A nanobody against a mobile element protein from Gemmataceae

A phenylalanine on one of the target's helices offered an aromatic ring against which the loops of a binder could gather. The target was a mobile element protein from Gemmataceae, and the binder was a nanobody. All structures and changes in binding described here were computed predictions, and none was measured.

Target sequence: MAKLTFTDAEQQTLHTERFEHPHPRVQQRMEALWLISQGLVYSDAARLSGVSEATVDRYVALYRHGGLDGLRRLHWGKSSVSELVGHKDSLEESFRQNPPQTVAEARQRIQDETGITRGPTQVRAFLKRLSA

Starting nanobody: DVQLVESGGGSVQAGGSLRLSCAASGRTSGIRIVAWFRQAPGKEREFVVAIRKSTLVASYADSVKGRFTISVDNAKDTVYLQMNSLKPEDTAVYYCAAWGSYPGSRRATDYWGLGTQVTVSS

Residues were numbered sequentially along each chain, not by an antibody scheme. The phenylalanine, target Phe19, met Arg32 of the binder's CDR1 and Ser101, Arg106 and Ala108 of its CDR3. Binder Trp99 lay against target Trp34, Leu35 and Gln38, framework Phe47 covered target Leu40, and CDR2 ran along target Asp44, Arg47 and Leu48. Each variant was built on the best design so far, called the reference, and compared with it.

The first variant changed binder threonine 109 to tyrosine, at a CDR3 position that only grazed target His15 and Arg18. The substitution was predicted to be neutral and was not kept. The ring made the same faint contacts, so its extra surface apparently went unused. Elsewhere, binder Ser59 lost a hydrogen bond to target Arg47.

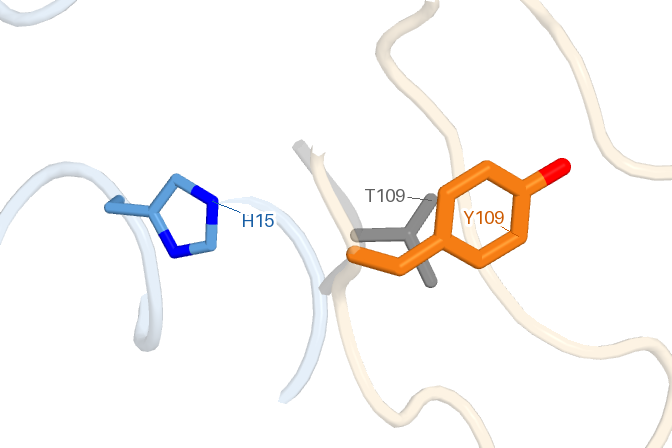
Threonine 109 to tyrosine beside target His15, with the old side chain gray, the new one orange and the target blue. Throughout, dashed lines are the polar contacts of just the one model drawn; the text goes by what most predictions agree on, which may be fewer bonds.

Threonine 109 to tyrosine was then paired with aspartate 110 to serine, whose original side chain rested on target His15. The pair was predicted to improve binding and became the reference. Tyr109 remained peripheral, and Ser110 only brushed His15. Since the tyrosine alone had made no difference, the gain probably depended on replacing the aspartate, perhaps because a neutral hydroxyl costs less than a carboxylate to shield from water.

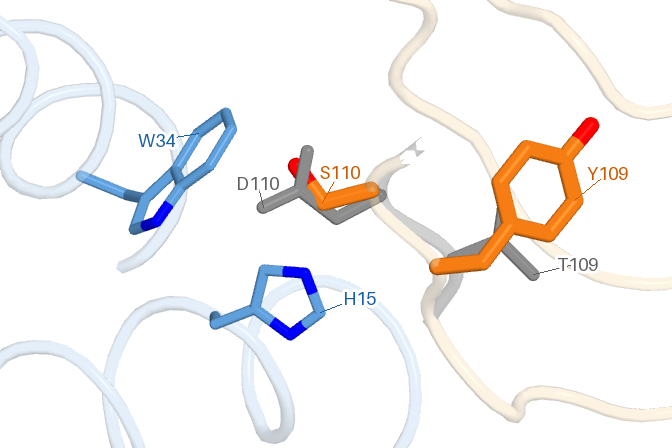
Threonine 109 to tyrosine and aspartate 110 to serine, near target His15 and Trp34.

In CDR2, serine 59 to tyrosine replaced a small residue lying against target Asp44 and Leu48. This was predicted to be strongly deleterious. No reliable binding pose emerged, and a likely explanation was that the ring had no room so close to the target helix.

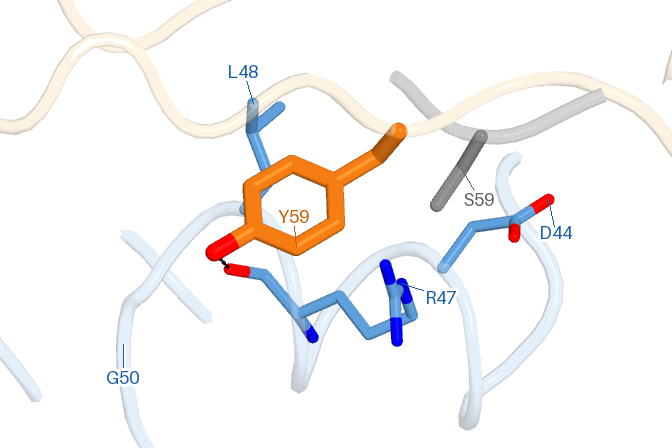
Serine 59 to tyrosine, with target Asp44, Arg47 and Leu48.

Arginine 106 to lysine altered a CDR3 residue that was hydrogen-bonded to the backbone of target His21. Predicted to be beneficial, it was carried forward. The lysine only skimmed target Phe19 and Glu20, while binder Ser110 gained a backbone hydrogen bond to target His15 and binder Arg52 lost its packing against target Leu48. The lysine's own contacts did not explain the gain, which may have come from a resettling of the loop.

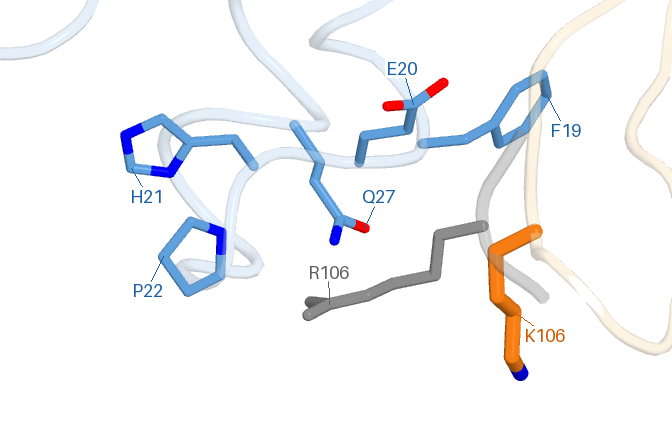
Arginine 106 to lysine, near target Phe19, Glu20 and His21.

The next variant combined arginine 52 to phenylalanine, serine 101 to alanine and tyrosine 109 to phenylalanine. Arg52, in CDR2, had formed a salt bridge with target Glu31 and a hydrogen bond to the backbone of target Leu48. Ser101 had touched target Phe19, and Tyr109 had grazed target His15 and Arg18. Together the substitutions were predicted to impair binding severely, and the nanobody could not be placed with confidence. Phenylalanine could supply neither of the arginine's polar interactions, a plausible cause that was not tested separately.

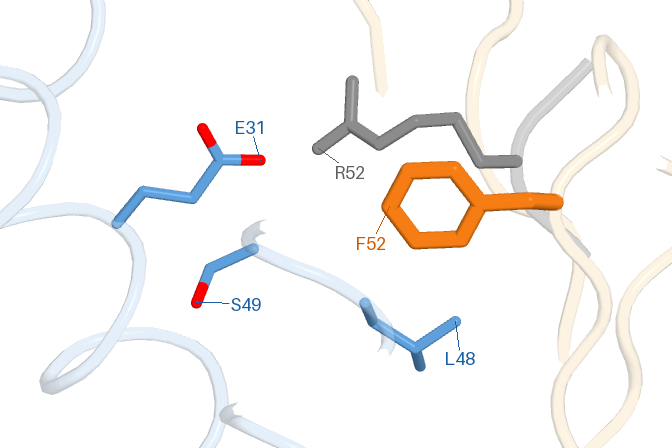
Arginine 52 to phenylalanine, with target Glu31, Leu48 and Ser49.

Alanine 58 to tryptophan and alanine 108 to isoleucine enlarged a CDR2 residue lightly touching target Arg47 and a CDR3 residue nestled against target His15 and Phe19. The predicted effect was strongly deleterious, with no dependable pose. Crowding seemed likely, since a methyl group can fit where a branched chain or an indole cannot, but either position could have been responsible.

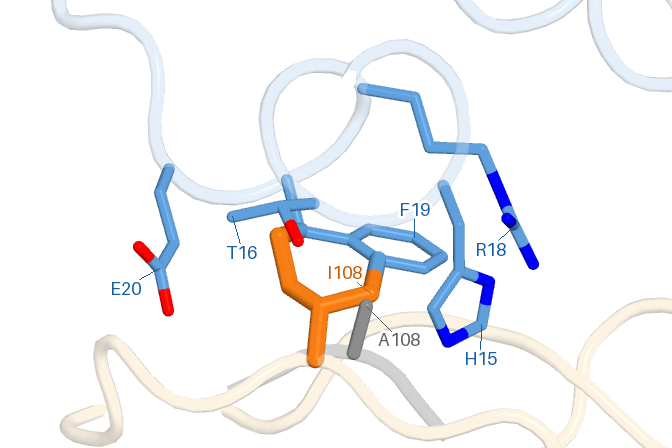
Alanine 108 to isoleucine, among target His15, Arg18 and Phe19.

Isoleucine 33 to valine came with serine 59 to glutamine. Ile33, in CDR1, had made marginal contact with target Glu31 and Leu35. Ser59 had by now formed a hydrogen bond to target Asp44 and also lay against target Arg47 and Leu48. This variant was predicted to impair binding greatly. Its pose was uncertain, but the result fitted a shortage of space at position 59, without excluding a cost from the shorter valine.

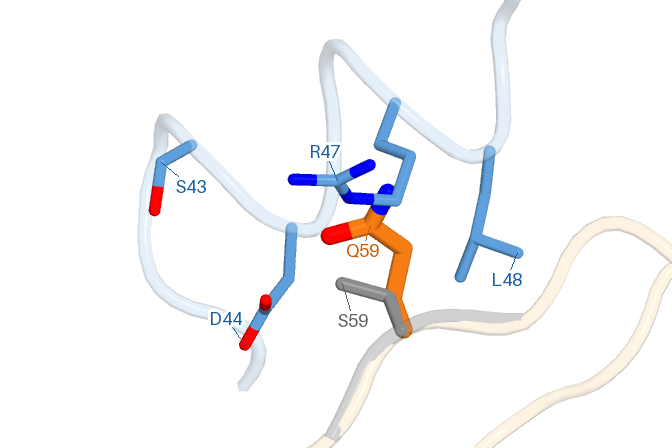
Serine 59 to glutamine, laid onto the earlier design's pose beside target Asp44, Arg47 and Leu48.

Another variant joined serine 59 to leucine with serine 110 to tyrosine. The former serine had bonded to target Asp44, and the latter had sat against target His15, bonding to it through the backbone. The combination was predicted to be highly deleterious and gave no trustworthy complex. Both substitutions added bulk at close contacts, and leucine also lacked a hydroxyl for the aspartate, so there was more than one possible cause.

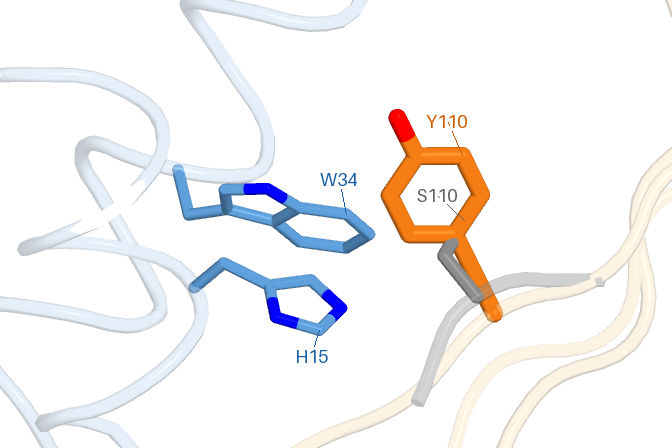
Serine 110 to tyrosine, laid onto the earlier design's pose near target His15 and Trp34.

Alanine 50 to glycine removed a CDR2 methyl group that touched target Leu48, while serine 110 to arginine changed the residue against target His15. Binding was predicted to be much impaired. Without a settled pose, the loss of a small hydrophobic contact could not be distinguished from the burden of a long, charged side chain.

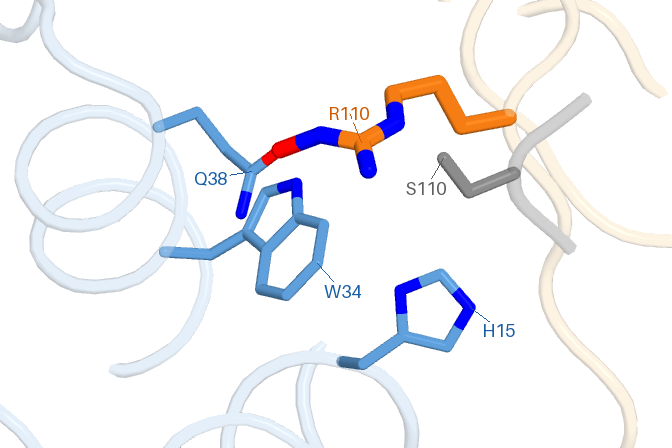
Serine 110 to arginine, with target His15, Trp34 and Gln38.

Arginine 32 to lysine was tried with glycine 100 to alanine. Arg32 had leaned on target Phe19, and Gly100, in CDR3, had lain just within reach of target Arg18 and Phe19. The pair was predicted to be strongly deleterious, leaving the binding geometry unresolved. Lysine kept the charge but lacked the flat guanidinium group that suits an aromatic ring, and alanine may have strained a loop shape that glycine allowed.

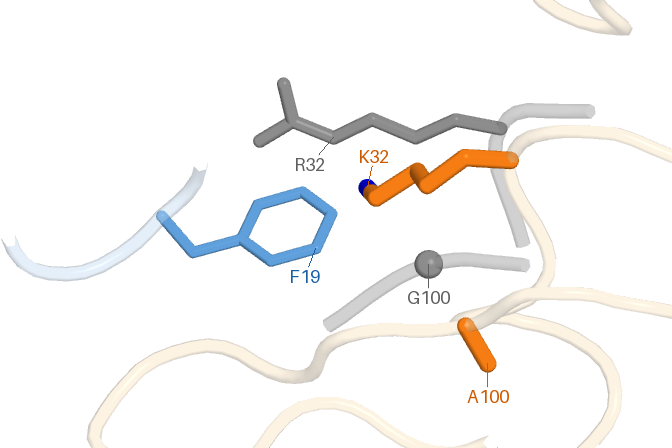
Arginine 32 to lysine and glycine 100 to alanine, beside target Phe19.

A further variant carried arginine 32 to asparagine, tryptophan 99 to tyrosine and serine 101 to arginine. Arg32 and Ser101 had both contacted target Phe19, and Trp99 had covered target Leu35 and Gln38. A large impairment of binding was predicted, and no convincing pose was found. The smaller ring may have covered the helix less well, but the changes around Phe19 could equally have been at fault.

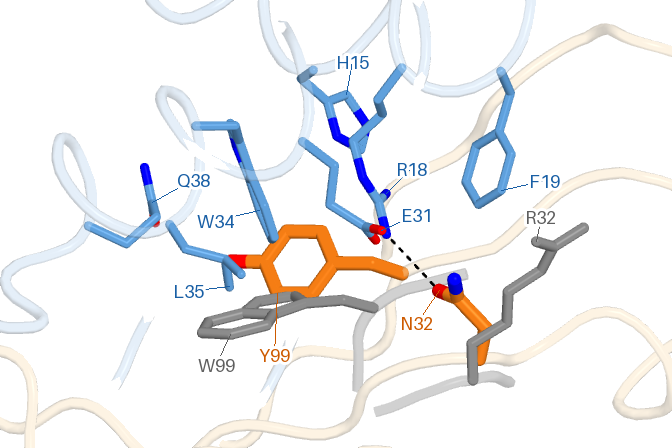
Tryptophan 99 to tyrosine and arginine 32 to asparagine, with target Phe19, Trp34, Leu35 and Gln38.

Serine 59 to glycine and serine 101 to asparagine altered, respectively, the contact with target Asp44, Arg47 and Leu48 and the contact with target Phe19. The variant was predicted to be beneficial and became the reference. Asn101 stayed against Phe19, Gly59 only brushed Asp44 and Leu48, and binder Phe47 gained contact with target Gly39. Binder Phe37 and Ala50 drew away from target Gln38 and Leu48, and Ser110 lost its backbone hydrogen bond to target His15. These contacts did not readily explain the gain. The amide may have suited the aromatic ring, but neither substitution was isolated.

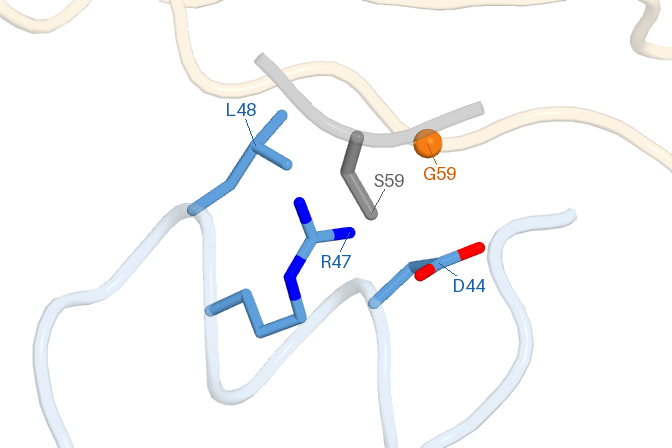
Serine 59 to glycine, facing target Asp44, Arg47 and Leu48.

Alanine 58 to aspartate changed a residue whose backbone was hydrogen-bonded to target Arg47. It was predicted to impair binding severely. The pose shifted, Asp58 scarcely reached Arg47, and binder Trp99 and Ala108 lost their packing against target Gln38 and His15, respectively. In this setting the loop apparently could not accommodate the carboxylate, despite the opposite charge nearby.

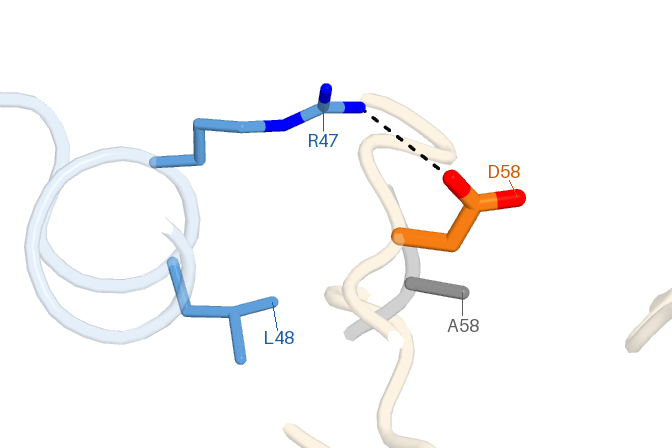
Alanine 58 to aspartate, near target Arg47 and Leu48.

Alanine 58 to aspartate was next combined with leucine 56 to glycine and glycine 59 to serine, all in CDR2. Leu56 had made no steady target contact, Ala58 had held the backbone bond to target Arg47, and Gly59 had grazed target Asp44 and Leu48. The set was predicted to improve binding and was adopted as the reference. Asp58 kept the backbone bond and added a salt bridge to Arg47, while Ser59 again bonded to Asp44. Binder Phe47 and Ala50 settled against target Asp44 and Leu48, although Tyr109 and Ser110 lost hydrogen bonds to target His15 and binder Arg52 approached the like charge of target Arg18. The aspartate's effect thus appeared to depend on its neighbors: flexibility from Gly56, anchoring by Ser59, or both may have let the charges pair.

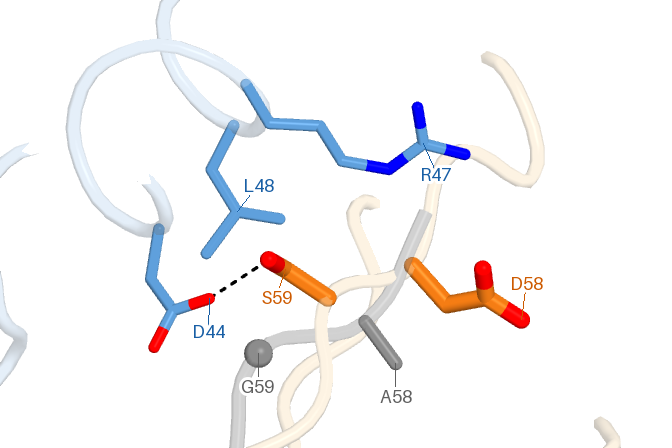
Glycine 59 to serine and alanine 58 to aspartate, with target Asp44, Arg47 and Leu48.

Arginine 32 to asparagine, this time alone, replaced the CDR1 residue resting on target Phe19. It was predicted to be deleterious and was not retained. Asn32 still touched Phe19 and formed a hydrogen bond to target Arg18, which suggested that the new bond was worth less than a broad, cationic group beside the ring.

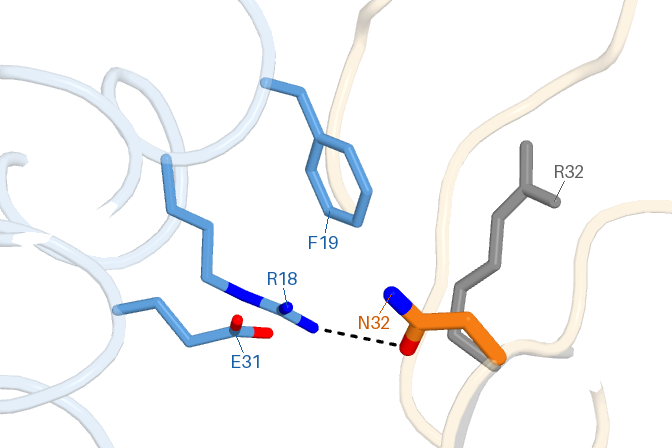
Arginine 32 to asparagine, among target Arg18, Phe19 and Glu31.

The best design overall differed from the start by Gly56, Asp58, Asn101, Lys106, Tyr109 and Ser110. Together these were predicted to improve binding greatly, and the interface was modelled with confidence.

Final nanobody: DVQLVESGGGSVQAGGSLRLSCAASGRTSGIRIVAWFRQAPGKEREFVVAIRKSTGVDSYADSVKGRFTISVDNAKDTVYLQMNSLKPEDTAVYYCAAWGNYPGSKRAYSYWGLGTQVTVSS

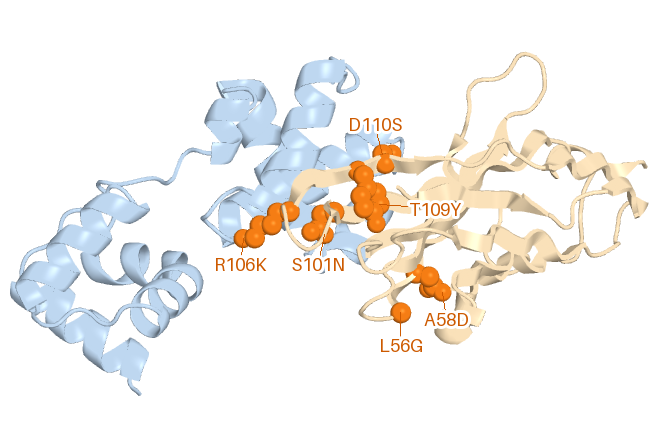
The final complex, with the target pale blue, the binder pale orange and the side chains that differ from the start as orange spheres.

The predictions favored a binder that surrounded target Phe19 with arginine at position 32, a modest polar residue at 101 and alanine at 108, while Trp99 covered target Trp34, Leu35 and Gln38 and Phe47 met target Leu40 and Asp44. In CDR2 they favored Ala50 against target Leu48, Arg52 paired with target Glu31, Val57 against target Arg47, and a very small residue at 59, where serine could bond to target Asp44. Aspartate at 58 suited target Arg47 only in the company of Gly56 and Ser59. In CDR3, lysine was preferred to arginine at 106, and serine to aspartate at 110.

The clearest things to avoid were a large ring at 59, asparagine at 32 and aspartate at 58 without its supporting neighbors. Added bulk at 58, 100, 108 or 110 and replacement of Ala50, Arg52 or Trp99 were also disfavored, though these were tested only alongside other substitutions.